# Nanobody design against an insect cellular retinoic acid-binding protein 2-like target

Target, cellular retinoic acid-binding protein 2-like from Neoptera: MASLVGNYQHVKNENLDEYFKVIGVPYIPRKMMSMTSPRLEISKAEDDKWSIRIITMMRTVELTFKIGEEFEESMPAGVTLKNVASLEEDGSLVIKSEGPNNTKVTRKYDLQDDQIILTMTHEESGIAAKRYFQKIP

Starting nanobody (VHH): QVQLVESGGGLVQPRGSLRLSCAASGFLLSDFWTSWYRQAPGKEREMVSTISAGDGRTNYSDSVKGRFTISRDNAKNTVYLHMNSLKPEDTAVYYCNAEYYLISPWGQGTQVTVSS

The site combines the target's helical residues Ile28, Pro29, Met32 and Met33, strand residues Ile54, Val61, Met75 and Pro76, and loop residues including Val25, Pro26, Thr56, Met58 and Arg59. The nanobody approaches mainly through CDR3 and CDR1. Numbering is sequential along each chain, rather than by an antibody scheme.

All structures and binding effects here are computed predictions, not experimental measurements. Each candidate carries a nanobody mutation and is compared with the parent sequence, the best design up to that point.

1. Pro105→Phe, in CDR3, improves the modelled interface. Proline only grazes the target's Met58, whereas phenylalanine rests against the target's Met32. Aromatic rings pair well with methionine's flexible, nonpolar side chain, which plausibly explains the gain. Phe105 enters the parent sequence.

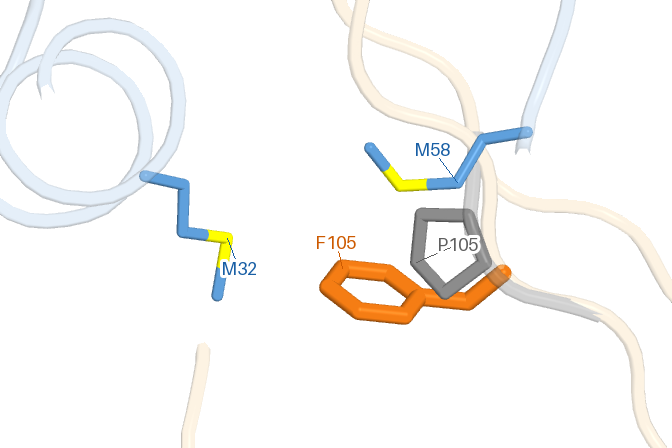
Pro105→Phe beside target Met32 and Met58, with the old side chain gray, the new one orange and target residues blue. The close-ups each come from a single predicted structure, whose polar contacts are dashed; the text goes by what most predictions agree on, which may be fewer bonds.

2. Tyr100→Ile, in CDR3, ranks lower. Tyrosine spans the target's Val25, Pro26, Pro29, Met33 and Pro76, while isoleucine keeps only Pro29, and other contacts shift around it. A short, branched side chain seems unable to cover this broad nonpolar patch. Tyr100 stays.

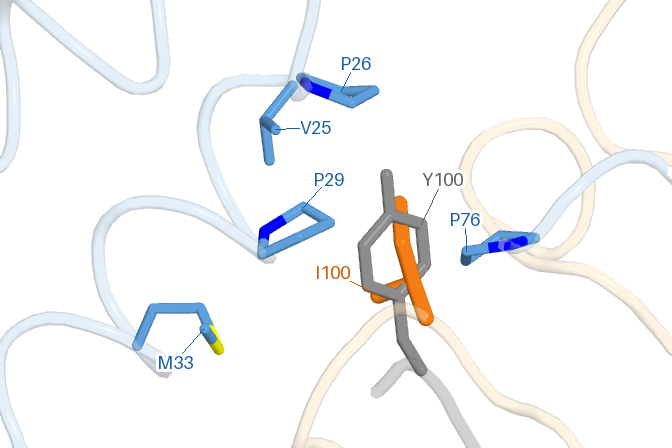
Tyr100→Ile with target Val25, Pro26, Pro29, Met33 and Pro76.

3. Tyr101→Phe, also in CDR3, leaves the ranking about level. The ring loses the target's Met75 but still meets Met33 and Val61, and the backbone hydrogen bond to target Arg59 persists. The hydroxyl appears dispensable, though the parent sequence keeps tyrosine.

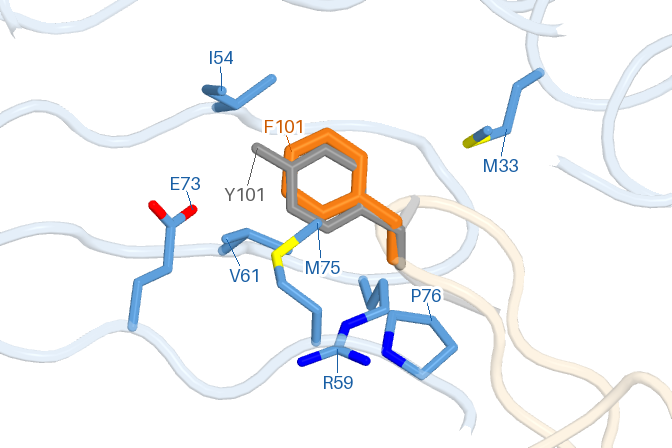
Tyr101→Phe with target Met33, Arg59, Val61 and Met75.

4. With Tyr100→Met, the candidate ranks far lower and is dropped. No reliable pose emerges, so its contacts cannot be compared. A flexible chain may be a poor substitute for a flat ring against the target's prolines.

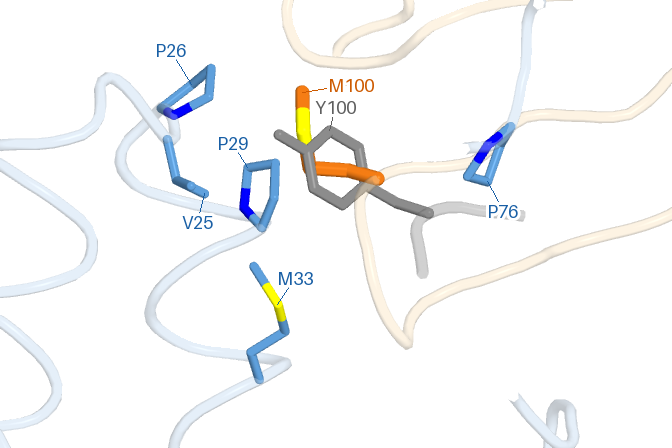
Tyr100→Met with target Val25, Pro26, Pro29, Met33 and Pro76.

5. Tyr101→Trp makes little difference to the ranking. Tryptophan preserves tyrosine's contacts, including the backbone hydrogen bond, and also reaches the target's Ile54 and Pro76. There is apparently room for a larger ring, but the extra contact brings no predicted advantage, so Tyr101 remains.

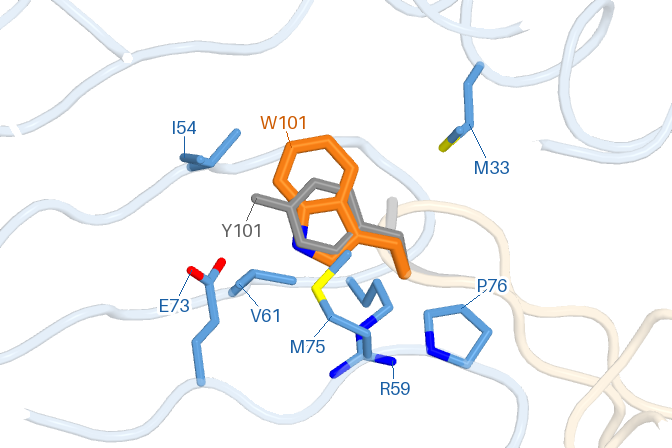
Tyr101→Trp with target Met33, Ile54, Arg59, Val61, Met75 and Pro76.

6. Trp33→Arg, in CDR1, ranks higher. Tryptophan only brushes the target's Gly78, and arginine lies near the target's Arg59. Neighboring positive charges would normally repel, so the contacts do not explain the gain. The parent sequence now carries Arg33 and Phe105.

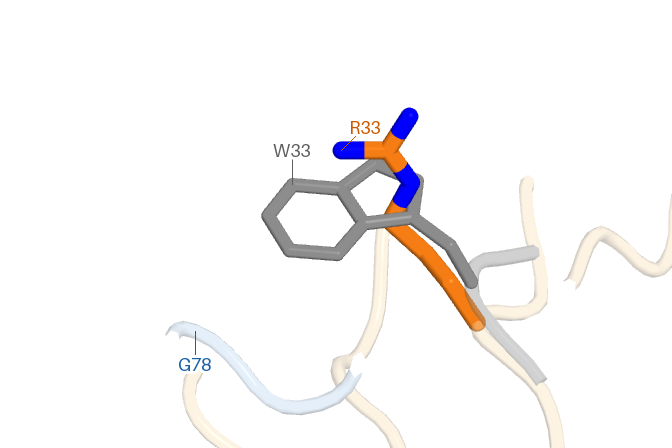
Trp33→Arg beside target Gly78.

7. On Ile103→Phe, in CDR3, the modelled interface deteriorates sharply. Phenylalanine keeps isoleucine's contacts with the target's Met32, Met33 and Met58 and adds Thr36. Nanobody Phe105 gains target Met58, while nanobody Ser104 loses it and framework Val2 leaves target Met32. The ring may be too bulky here, displacing its neighbors. Ile103 is retained.

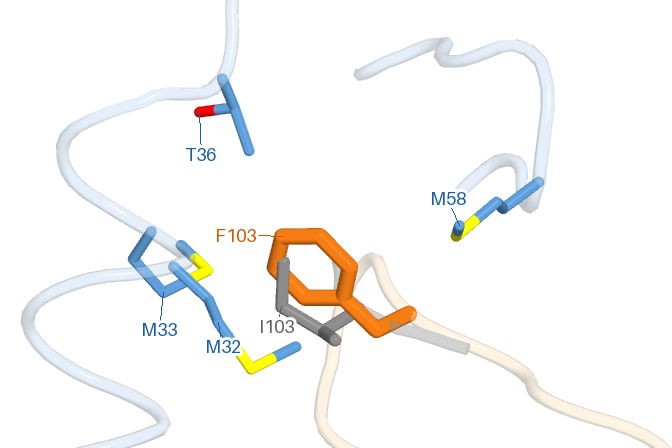
Ile103→Phe among target Met32, Met33, Thr36 and Met58.

8. Phe27→Ile, in CDR1, improves the modelled interface. Phenylalanine lies against the target's Ile28, whereas isoleucine only skims Ile28 and Met32, and nanobody Val2 loses target Met32. Reduced contact offers no obvious reason for the gain, although a smaller residue might let the loop settle better. Ile27 joins Arg33 and Phe105 in the parent sequence.

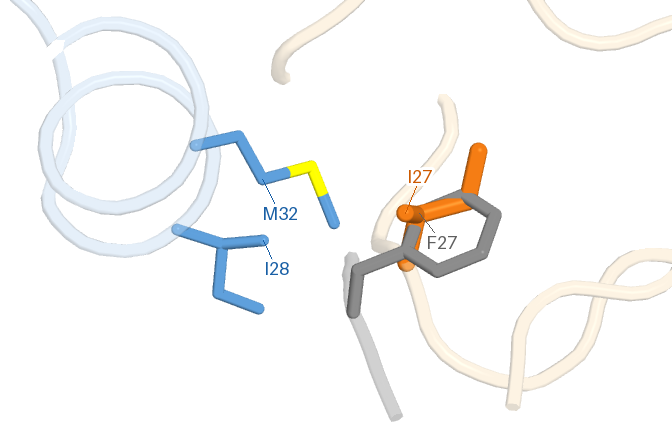
Phe27→Ile near target Ile28 and Met32.

9. Tyr100→Pro ranks far lower and yields no dependable pose. In the current parent sequence, tyrosine covers the target's Val25, Pro26, Pro29 and Pro76. Proline lacks that reach and restricts the backbone, either of which could unsettle CDR3. It is not adopted.

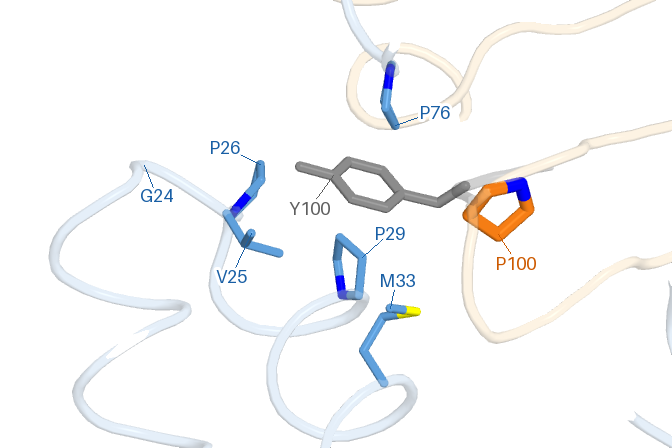
Tyr100→Pro laid onto the earlier design's pose, with target Val25, Pro26, Pro29 and Pro76.

10. Tyr101→Gly drops far down the ranking, and the nanobody cannot be placed with confidence. Glycine removes the ring that meets the target's Met33, Val61 and Met75, and makes the backbone more flexible. Since phenylalanine and tryptophan are tolerated, aromatic bulk probably matters here. Tyrosine is kept.

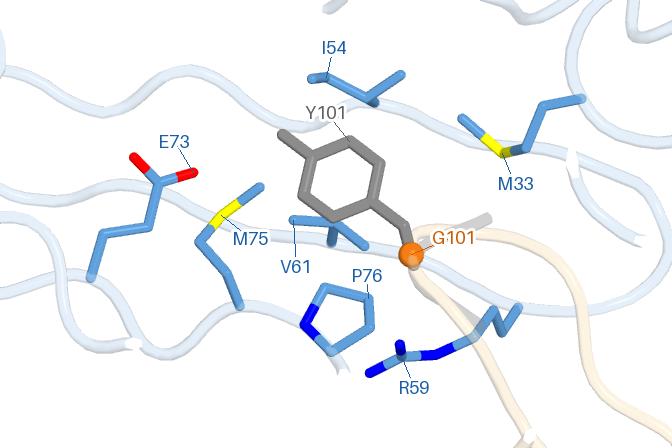
Tyr101→Gly laid onto the earlier design's pose, with target Met33, Arg59, Val61 and Met75.

11. Tyr100→Ile, now on the updated parent sequence, ranks far lower. Isoleucine touches the target's Pro29 and Pro76 but misses Val25 and Pro26. Nanobody Leu102 also loses target Met33 and Thr36, suggesting that the disturbance spreads along CDR3. The mutation is discarded.

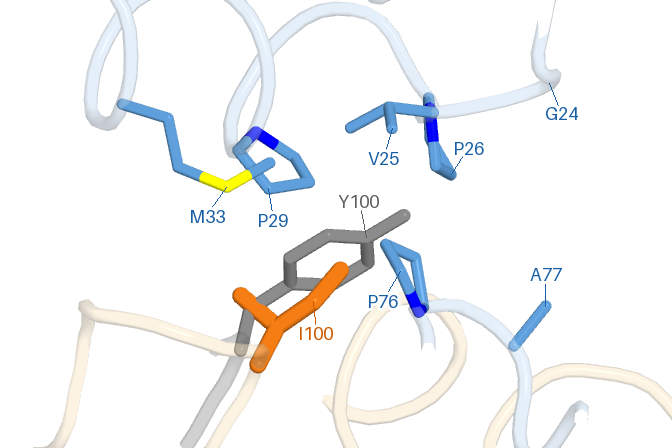
Tyr100→Ile with target Gly24, Val25, Pro26, Pro29, Pro76 and Ala77.

12. When Tyr100→Met is repeated on this parent sequence, the modelled interface deteriorates greatly. Methionine reaches the target's Val25, Pro29 and Pro76 but not Pro26. Nanobody Tyr101 loses target Met75, and nanobody Leu102 loses target Met33. Nonpolar character alone seems insufficient without the ring's shape, and Tyr100 stays.

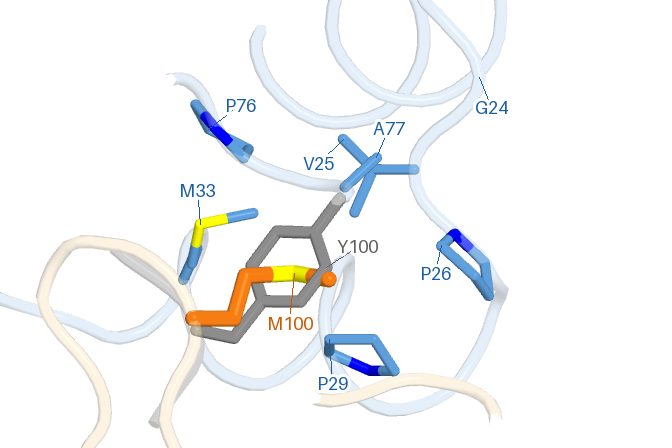
Tyr100→Met with target Gly24, Val25, Pro26, Pro29, Pro76 and Ala77.

13. Asp31→Ile, in CDR1, ranks much lower. Both side chains contact the target's Pro26 and Pro29. Nanobody Tyr100 gains target Met33, while nanobody Leu102 loses target Met33 and Thr36. This shift in CDR3 may contribute, although the local contacts leave the large drop unexplained. Asp31 remains.

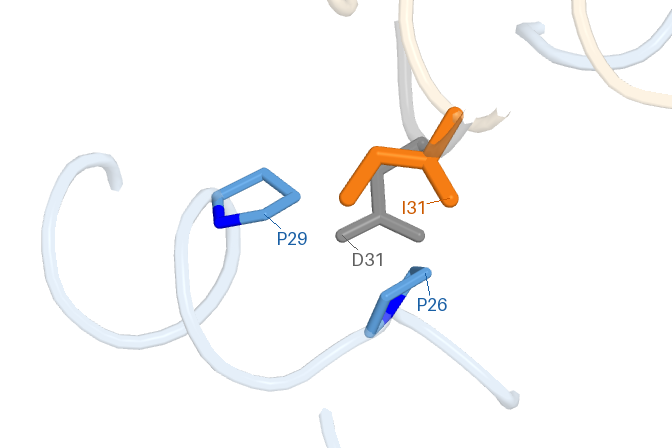
Asp31→Ile against target Pro26 and Pro29.

14. Ala53→Gly, in CDR2, ranks about the same. Removing the methyl group leaves only a glancing contact with the target's Ala77, but nanobody Ser52 moves against that residue, perhaps compensating. The parent sequence is unchanged.

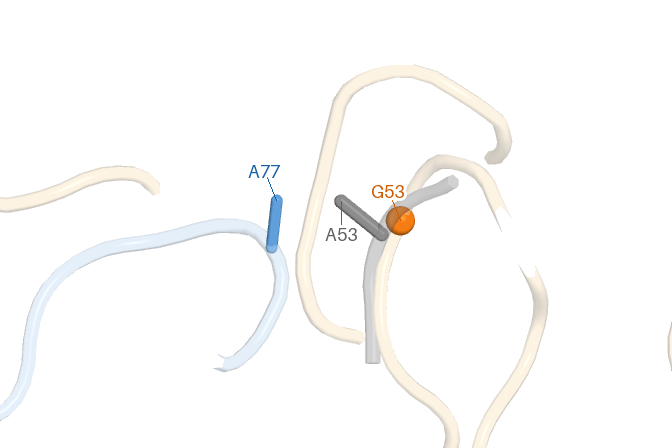
Ala53→Gly beside target Ala77.

15. With Ser104→Phe, in CDR3, the modelled interface deteriorates. Either residue contacts the target's Met58 and Arg59, but nanobody Leu102 loses its backbone hydrogen bond to target Thr56, and nanobody Ile103 loses target Met58. The large ring probably pushes the loop out of position, and serine is kept.

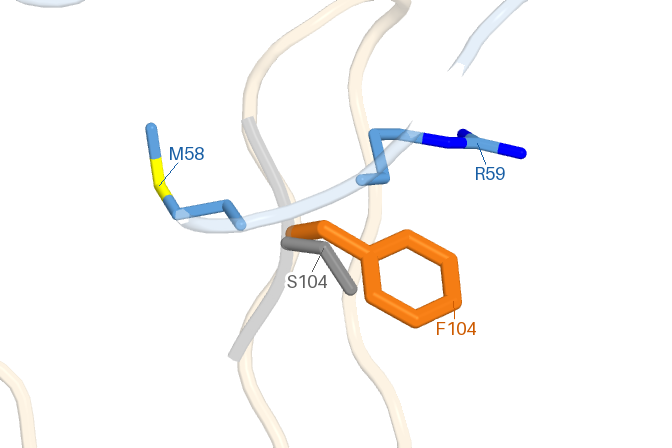
Ser104→Phe against target Met58 and Arg59.

16. Phe32→Tyr, in CDR1, ranks lower and is not carried forward. Both rings sit against the target's Pro29, so the contacts do not account for the difference. The added hydroxyl may be poorly accommodated beside this nonpolar helix.

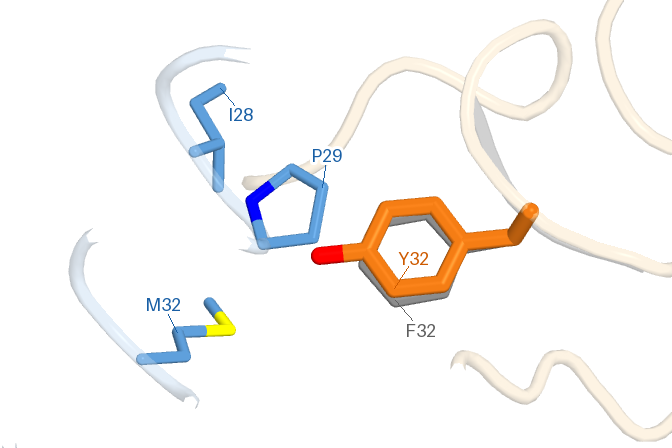
Phe32→Tyr near target Ile28, Pro29 and Met32.

The best design overall is candidate 8, carrying Phe27→Ile/Trp33→Arg/Pro105→Phe. It ranks far higher than the starting nanobody, and its interface is predicted with confidence.

Final sequence: QVQLVESGGGLVQPRGSLRLSCAASGILLSDFRTSWYRQAPGKEREMVSTISAGDGRTNYSDSVKGRFTISRDNAKNTVYLHMNSLKPEDTAVYYCNAEYYLISFWGQGTQVTVSS

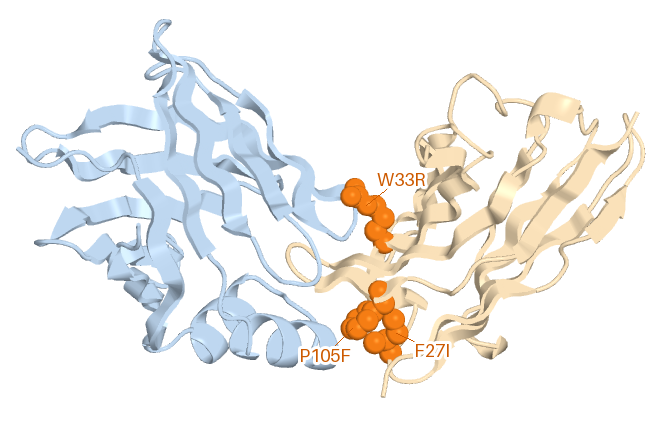
The whole final complex, with the target pale blue, the nanobody pale orange and side chains that differ from the start as orange spheres.

Against this target, the predictions favor a CDR3 that fits closely over a largely nonpolar surface. Nanobody Tyr100 covers the target's Val25, Pro26, Pro29 and Pro76, and position 101 needs an aromatic ring against target Met33 and Val61, with tyrosine, phenylalanine and tryptophan about equal. Aliphatic Leu102 and Ile103, small Ser104 and aromatic Phe105 complete the nanobody's packing around target Met32, Met33 and Met58. The polar anchors are a salt bridge from nanobody Glu99 to target Arg59 and backbone hydrogen bonds from nanobody Tyr101 and Leu102 to target Arg59 and Thr56, respectively; Glu99 and Leu102 themselves are untested by mutation.

In CDR1, the predictions favor Asp31 and Phe32 against the target's Pro29, along with Ile27 and Arg33, whose benefits the contacts do not explain. CDR2 position 53 accepts alanine or glycine. The changes to avoid in the nanobody are isoleucine, methionine or proline at 100, glycine at 101, phenylalanine at 103 or 104, isoleucine at 31 and tyrosine at 32.